# Fitting a Nanobody to a Cold Shock Protein

An exposed phenylalanine sits on a strand of this Flavobacteriaceae cold shock protein, with other aromatic side chains around it and a positively charged loop nearby. Our binder, a nanobody, is modelled against this surface.

Target sequence: MRTGKVKFFIESKGYGFITDDETGNDIFVHATGLQVEALSEGTRVSYVEEEGRKGKVAAEVAVIED

Starting nanobody: EVQLVESGGGLVQPGGSLRLSCTTSTSLDDIYVIGWYRQAPGKQRELVASISIGGRKFYADSMKGRFTISRDNARNTVFLEMNNLTTEDTAVYYCNALLQRRRNEYQEYWGQGTQVTVSS

In silico complex, binder last:
């Protein structure tokens, strides 16, 4: 399990990016990978990495409180 | 280039059902997420439902329980079953494919849209 902060999430398009807490790298997230209905910029989240065809994506994304 | 062709739109009475189809020019295995958006007059385009290559599904809150997305990989087709339609569902429905080109790099393709009109 990894943690990060939502960089942005565009509800009308259904996708955005999460910045990983440990690496500082961005990872793509689509609404199909969410366990919540939507994300807001700056929200703290937990997630897992899944293999896409051309790189990893975020899945099982849930909101966390620190 | 990916082409998306929507079909199945039309006029239906309130409470009725429609099934939309979106056929793609490429294998669904090459598409990370494919789904449906809609735009009613005077409103912003909104995500309706999506299905990922891994089979994960998303439904917008207002469509929950009424709409079902599914895919047929052999026919390169994604379906949207719409039930219990109301006049508020009247919109142009667009198919959208999101392809992963590389890590964190995605390309969107859109269909031309199909009109759904719910009217008594």
């Amino acid at each position: 399990m990894r943690t990060g902060k939502v960089k942005f999430f565009i509800e009308s398009k259904g996708y955005g990016f999460i910045t990983d807490d440990e690496t500082g790298n961005d990872i793509f997230v689509h609404a199909t990978g969410l366990q919540v209905e939507a994300l807001s910029e700056g929200t703290r989240v937990s997630y897992v990495e899944e293999e896409g065809r051309k790189g990893k994506v975020a899945a099982e994304v849930a909101v966390i409180e620190d | 280039e990916v082409q998306l062709v929507e079909s199945g739109g039309g006029l239906v009475q309130p409470g009725g059902s429609l099934r939309l189809s979106c056929t793609t020019s490429t294998s669904l295995d090459d598409i990370y997420v494919i789904g449906w958006y809609r735009q009613a007059p005077g409103k912003q385009r909104e995500l309706v439902a999506s299905i990922s290559i891994g089979g994960r599904k998303f439904y917008a809150d207002s469509m929950k329980g009424r709409f079902t997305i599914s895919r047929d990989n052999a026919r390169n087709t994604v379906f949207l079953e719409m039930n219990n339609l109301t006049t508020e569902d009247t919109a142009v429905y667009y198919c959208n494919a999101l392809l992963q080109r590389r890590r964190n790099e995605y390309q969107e393709y859109w269909g031309q849209g199909t009109q759904v009109t719910v009217s008594s």

All structures here are computed, so every effect on binding is a prediction rather than a measurement. Numbering runs sequentially along each chain, with no antibody scheme.

That phenylalanine is the target's Phe28, initially covered by the binder's Tyr32, Leu98 and Tyr106. Binder Gln100 holds the backbone of the charged loop, target residues Arg53 to Gly55, while binder Arg56 and Phe58 rest on the target's helix at Thr32. Each step makes substitutions in the current lead, the best nanobody so far.

## CDR3 and the aromatic face

After R101P, how well does this nanobody bind? Prediction: probably less well than before.

Arg101 in CDR3 only grazes target Lys54, yet with proline the binder has no reliably modelled position. Proline restricts the backbone and may distort the loop. The starting design remains the current lead.

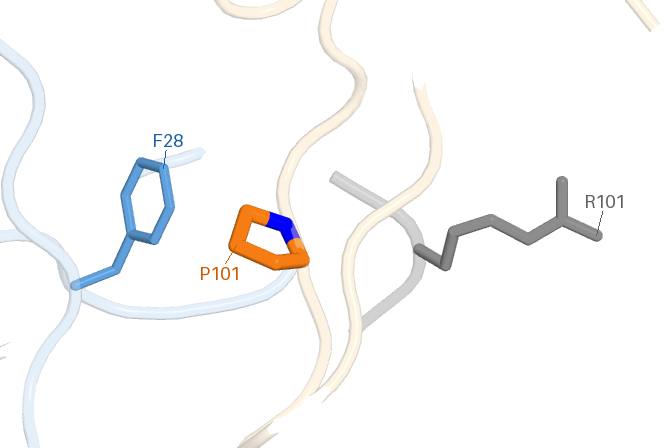
R101P is overlaid on the earlier pose near target Phe28, with the old side chain gray, the new one orange and target residues blue. These views use one predicted model apiece and draw its polar contacts as dashes; the discussion ignores those that don't recur across predictions.

Is R101I+Y106W a better binder, a worse one, or equivalent? Prediction: a better binder.

Ile101 still just brushes target Lys54, while Trp106, also in CDR3, keeps target Phe28 and reaches Val57. Binder Ser52 gains target Thr32, although binder Tyr32 leaves Phe28 and binder Arg56 loses its salt bridge to target Glu60. The wider ring may help, but neither substitution is tested alone. Both carry forward.

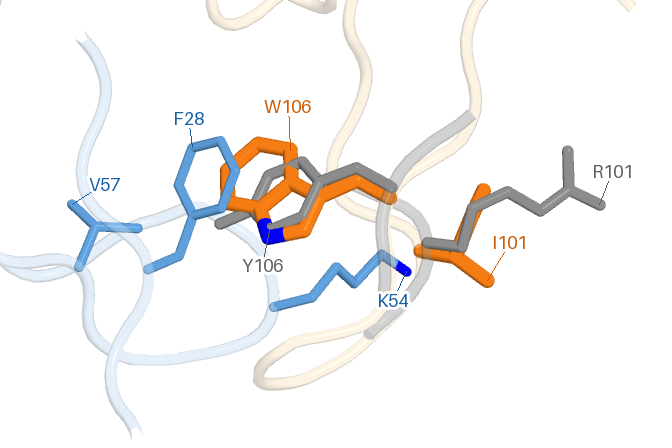
Y106W and R101I are shown with target Phe28, Lys54 and Val57.

## Around the target's helix

Does V33T+S52T enhance binding? Prediction: no, it reduces binding.

Thr33 in CDR1 lies against target His30 as valine does, and Thr52 in CDR2 meets target Thr32 as serine does. These unchanged contacts do not explain the decline, and the pair is dropped.

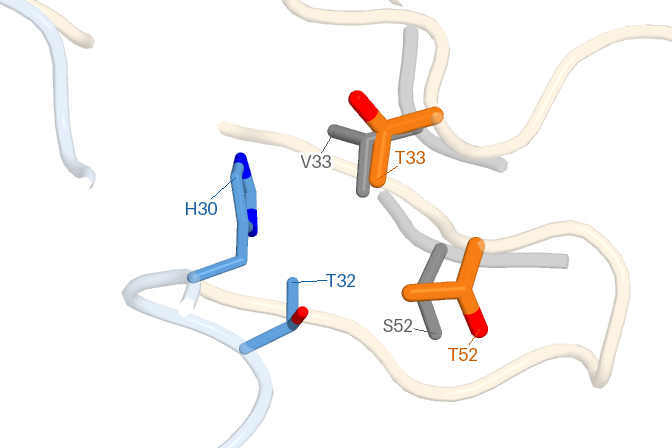
V33T and S52T appear beside target His30 and Thr32.

With F58W+R103E, how well does the nanobody bind? Prediction: probably about as well as before.

Framework Trp58 keeps target Ala31 and Thr32 and adds a hydrogen bond to the backbone of target Glu37. In CDR3, Glu103 preserves the main-chain bond to target Lys54 and adds contact with Gly55, while binder Tyr32 returns to Phe28. Extra contacts need not bring a net gain, and the current lead stays.

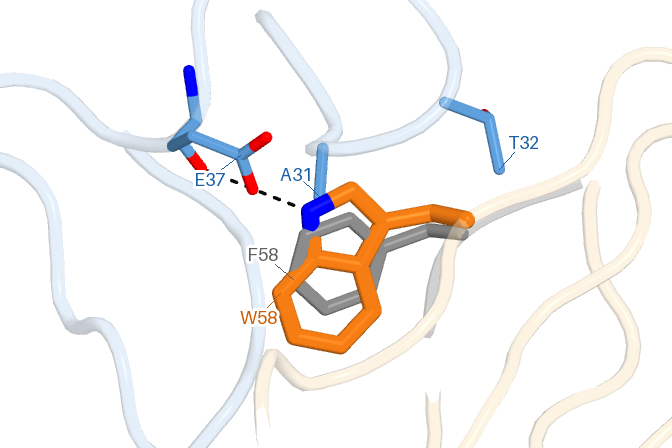
F58W is shown with target Ala31, Thr32 and Glu37.

## CDR3 between the charged loop and the strands

Is Q100E+R103P better, worse, or equivalent? Prediction: a worse binder.

Glu100 keeps hydrogen bonds to the target backbone at Lys54 and Gly55 but loses Arg53. Pro103 touches target Lys54 without the former main-chain bond. Binder Asn104 also leaves target Phe17, despite gains elsewhere such as a salt bridge from binder Glu108 to target Lys13. Both substitutions remove hydrogen-bond donors, a plausible cost, and neither is kept.

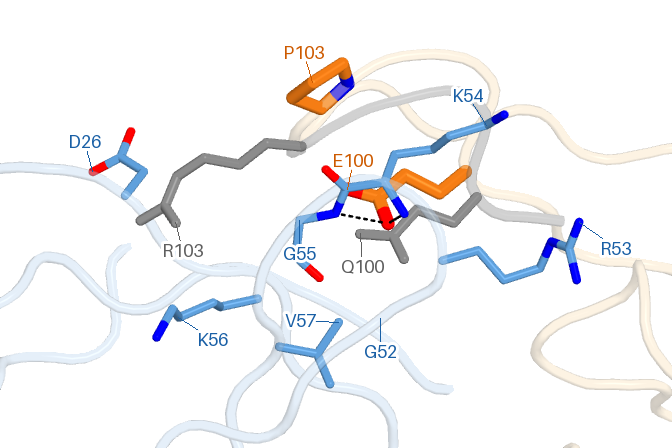
Q100E and R103P are drawn with target Asp26 and Gly52 through Val57.

Does L98M strengthen binding? Prediction: yes, it does.

Leu98 in CDR3 contacts target Phe28, whereas methionine spans both Phe28 and Tyr15. Binder Glu108 also gains a hydrogen bond to that tyrosine. A longer, flexible side chain with a polarizable sulfur probably fits these rings better than branched leucine. Met98 joins the current lead.

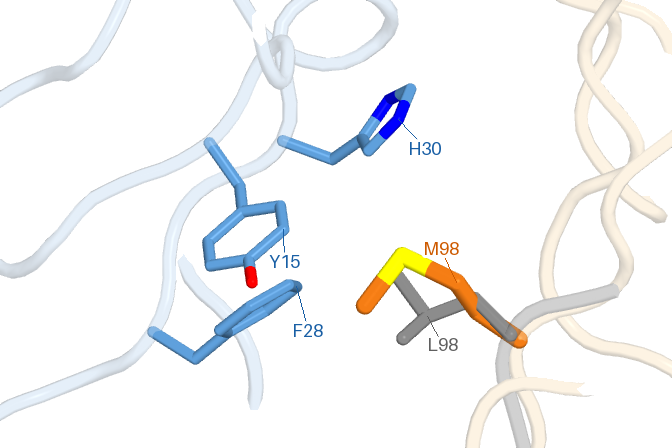
L98M appears among target Tyr15, Phe28 and His30.

## The CDR2 side

After I51D, how well does the nanobody bind? Prediction: probably far less well.

Ile51 in CDR2 scarcely meets target Thr32. Aspartate forms a salt bridge with target Arg53, but the binder now sits in a different orientation. This position usually faces a nanobody's core, so a charge may unsettle the support for CDR2. Isoleucine stays.

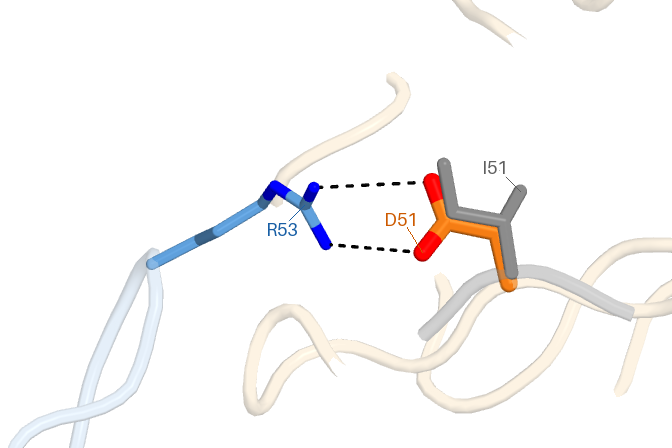
I51D is shown with target Arg53, the old binder overlaid on the new pose.

How does R56N compare: better, worse, or equivalent? Prediction: a much worse binder.

Arg56 in CDR2 lies against target Thr32, bonds to its backbone and forms a salt bridge with target Glu50. The shorter, neutral asparagine bonds to Thr32 and touches target His30, but the salt bridge is gone. The binder shifts, and its Gln100 loses bonds to target Arg53 and Lys54. Arginine's reach and charge seem to anchor the arrangement, and it is retained.

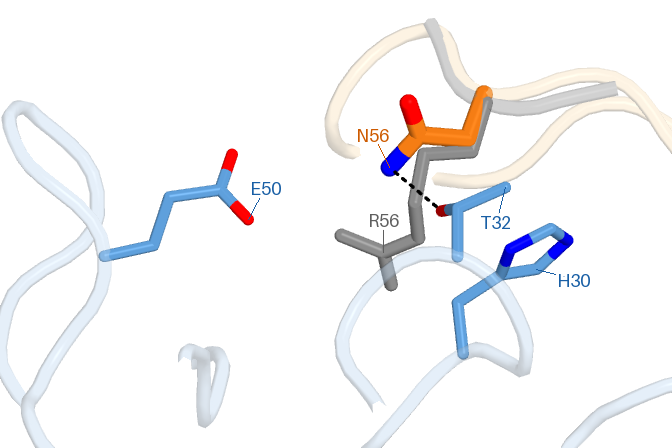
R56N appears with target His30, Thr32 and Glu50.

## The framework edge and the CDR3 tip

Does F58L+N104D enhance binding? Prediction: no, it greatly reduces binding.

In the current lead, framework Phe58 covers target Ala31 and Thr32, while Asn104 in CDR3 touches target Phe17 and bonds to the backbone of Asp26. The variant yields no trustworthy pose and is discarded. Losing the flat ring, or exchanging an amide donor for a charge, could each be responsible.

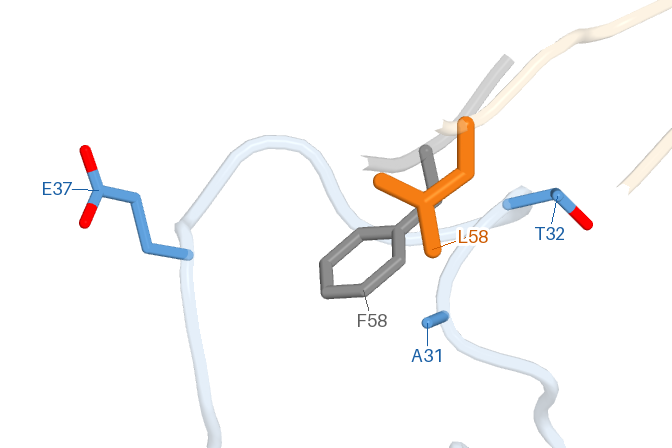
F58L is shown with target Ala31, Thr32 and Glu37.

With Q100M+N104I, how well does the nanobody bind? Prediction: probably much less well.

Both original CDR3 amides bond to target backbone, Gln100 along the charged loop and Asn104 at Asp26. Hydrophobic side chains cannot replace those bonds, which may be why no dependable pose emerges. Neither substitution carries forward.

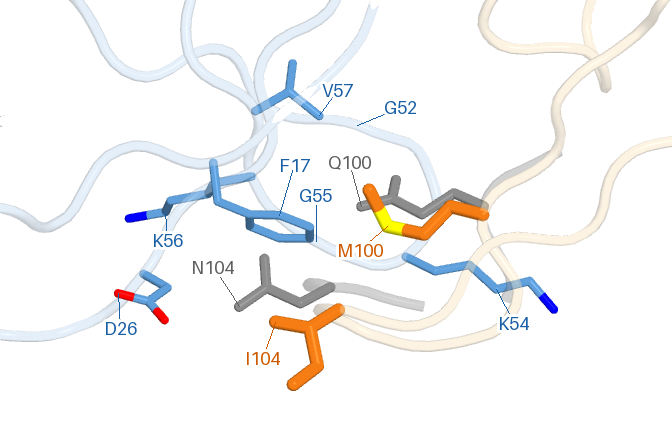
Q100M and N104I are drawn with target residues including Phe17, Asp26, Lys54 and Gly55.

Is F58R+R103N better, worse, or equivalent? Prediction: a far worse binder.

Arg58 keeps the helix contacts, bonds to the target backbone at Ala31, Val36 and Glu37, and pairs with Glu37's charge. Asn103 retains the bond to target Lys54 and adds another to Lys56. However, binder Lys64 loses its own salt bridge to Glu37, binder Leu47 its backbone bond to target Ser12, and binder Ser52 its contact with target Thr32. The new contacts may displace more useful ones. The current lead stands.

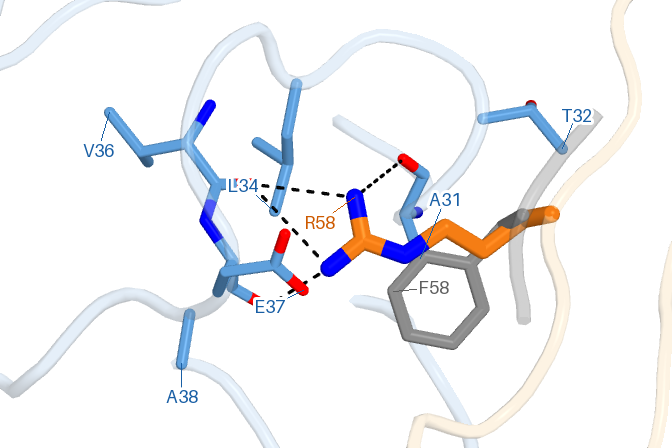
F58R appears with target residues including Ala31, Thr32, Val36 and Glu37.

## The aromatic face and its rim

Does G54K+W106F improve binding? Prediction: yes, it enhances binding.

Gly54 in CDR2 has no stable partner, whereas lysine there rests against target Glu50, whose charge should suit it, although no salt bridge is modelled. Phe106 keeps target Phe28 and gives up Val57. Binder Arg103 gains a bond to the backbone of target Asp26, and binder Asn104 reaches target Ile27. The smaller ring may let CDR3 settle, but the credit cannot be divided. Both enter the current lead.

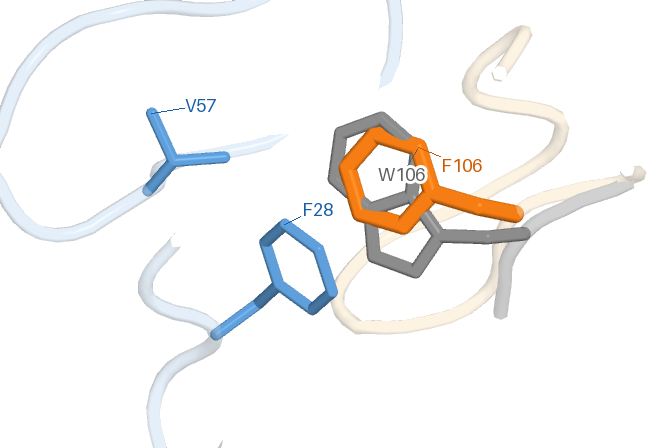
W106F is shown with target Phe28 and Val57.

After R102W, how well does the nanobody bind? Prediction: probably less well than before.

Either side chain at this CDR3 position only skims target Lys54, so the large ring finds little to cover. Binder Tyr32 gains a hydrogen bond to target Glu50, but binder Arg103 loses its bond to target Asp26, suggesting a disturbed loop. Arg102 stays.

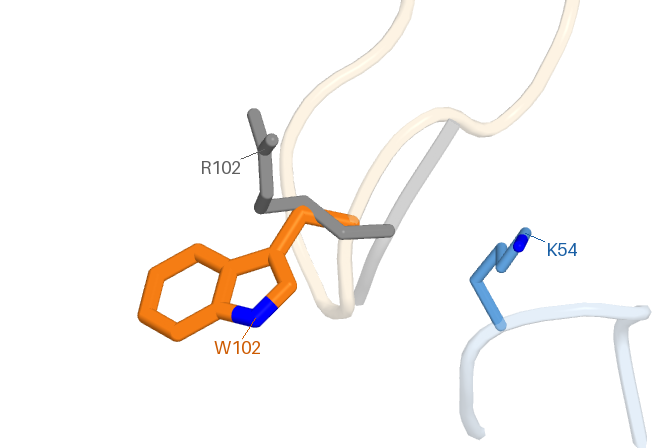
R102W appears beside target Lys54.

How does K54V+M98L compare: better, worse, or equivalent? Prediction: a worse binder.

Val54 hardly reaches target Glu50, and Leu98 trades packing against target Tyr15 and Phe28 for glancing contact with Phe28 and His30. Binder Glu108 loses its bond to Tyr15. This agrees with the earlier gain from methionine alone, though valine may share the blame. Neither is kept.

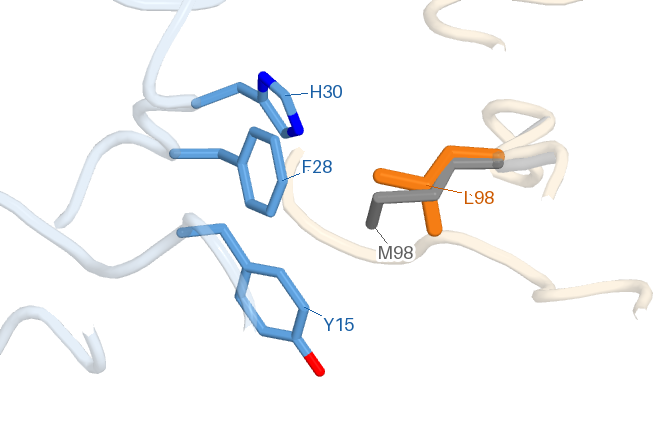
M98L is drawn with target Tyr15, Phe28 and His30.

## The charged loop and CDR1

Does Q100D enhance binding? Prediction: no, it weakens binding.

Gln100 bonds to the target backbone from Arg53 to Gly55, while aspartate merely leans on Lys54. Binder Asp29, Lys54 and Met98 also lose their respective contacts with target Arg53, Glu50 and Phe28. An acid might seem suited to a positive loop, but length and a hydrogen-bond donor apparently matter more. Glutamine remains.

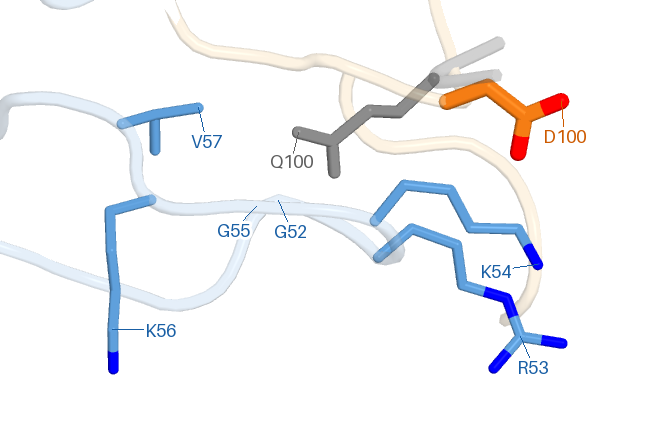
Q100D is shown along target Gly52 through Val57.

With D29Q+V33L, how well does the nanobody bind? Prediction: probably less well than before.

In CDR1, Gln29 loses the backbone hydrogen bond to target Arg53. Leu33 extends beyond target His30 to Phe28 and Thr32, but binder Tyr32 and Ser52 lose those same partners. The larger side chain may crowd its neighbours, and the pair is dropped.

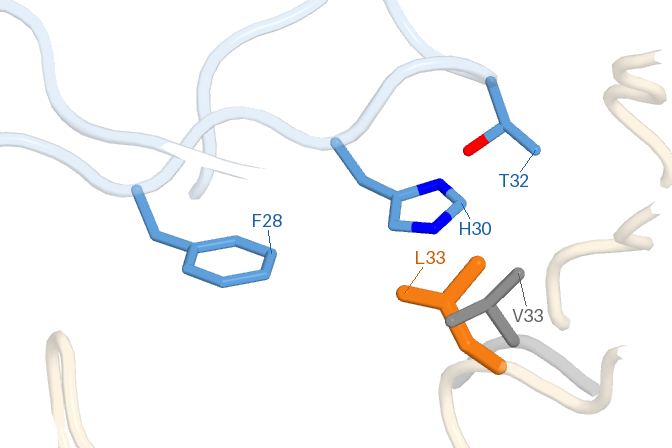
V33L appears with target Phe28, His30 and Thr32.

## The whole interface

The best design carries G54K+L98M+R101I+Y106F and is predicted to bind far better than the start, with a confidently modelled interface.

Final nanobody: EVQLVESGGGLVQPGGSLRLSCTTSTSLDDIYVIGWYRQAPGKQRELVASISIKGRKFYADSMKGRFTISRDNARNTVFLEMNNLTTEDTAVYYCNAMLQIRRNEFQEYWGQGTQVTVSS

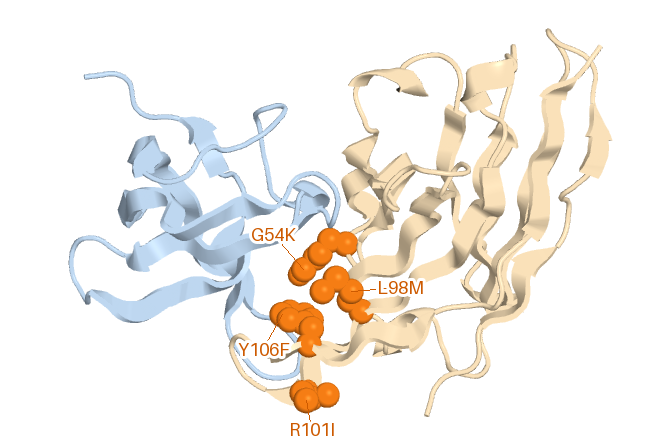
The final complex shows the target in pale blue and the binder in pale orange, with side chains that differ from the start as orange spheres.

What does this target want from a binder? On its aromatic face, the predictions favor a flexible methionine at binder position 98, spanning target Tyr15 and Phe28, and an aromatic ring at 106. Along the target's exposed backbone they favor amides at binder positions 100 and 104, though the evidence for Asn104 comes only from paired substitutions. Near target Glu50 and the helix they favor the binder's long, positive Arg56 and, more tentatively, lysine at 54 and an aromatic residue at 58.

The predictions disfavor proline at the tested CDR3 positions, acids at binder positions 51 and 100, a short neutral residue at 56 and tryptophan at 102. They also caution against adding contacts that displace those a neighbour already makes.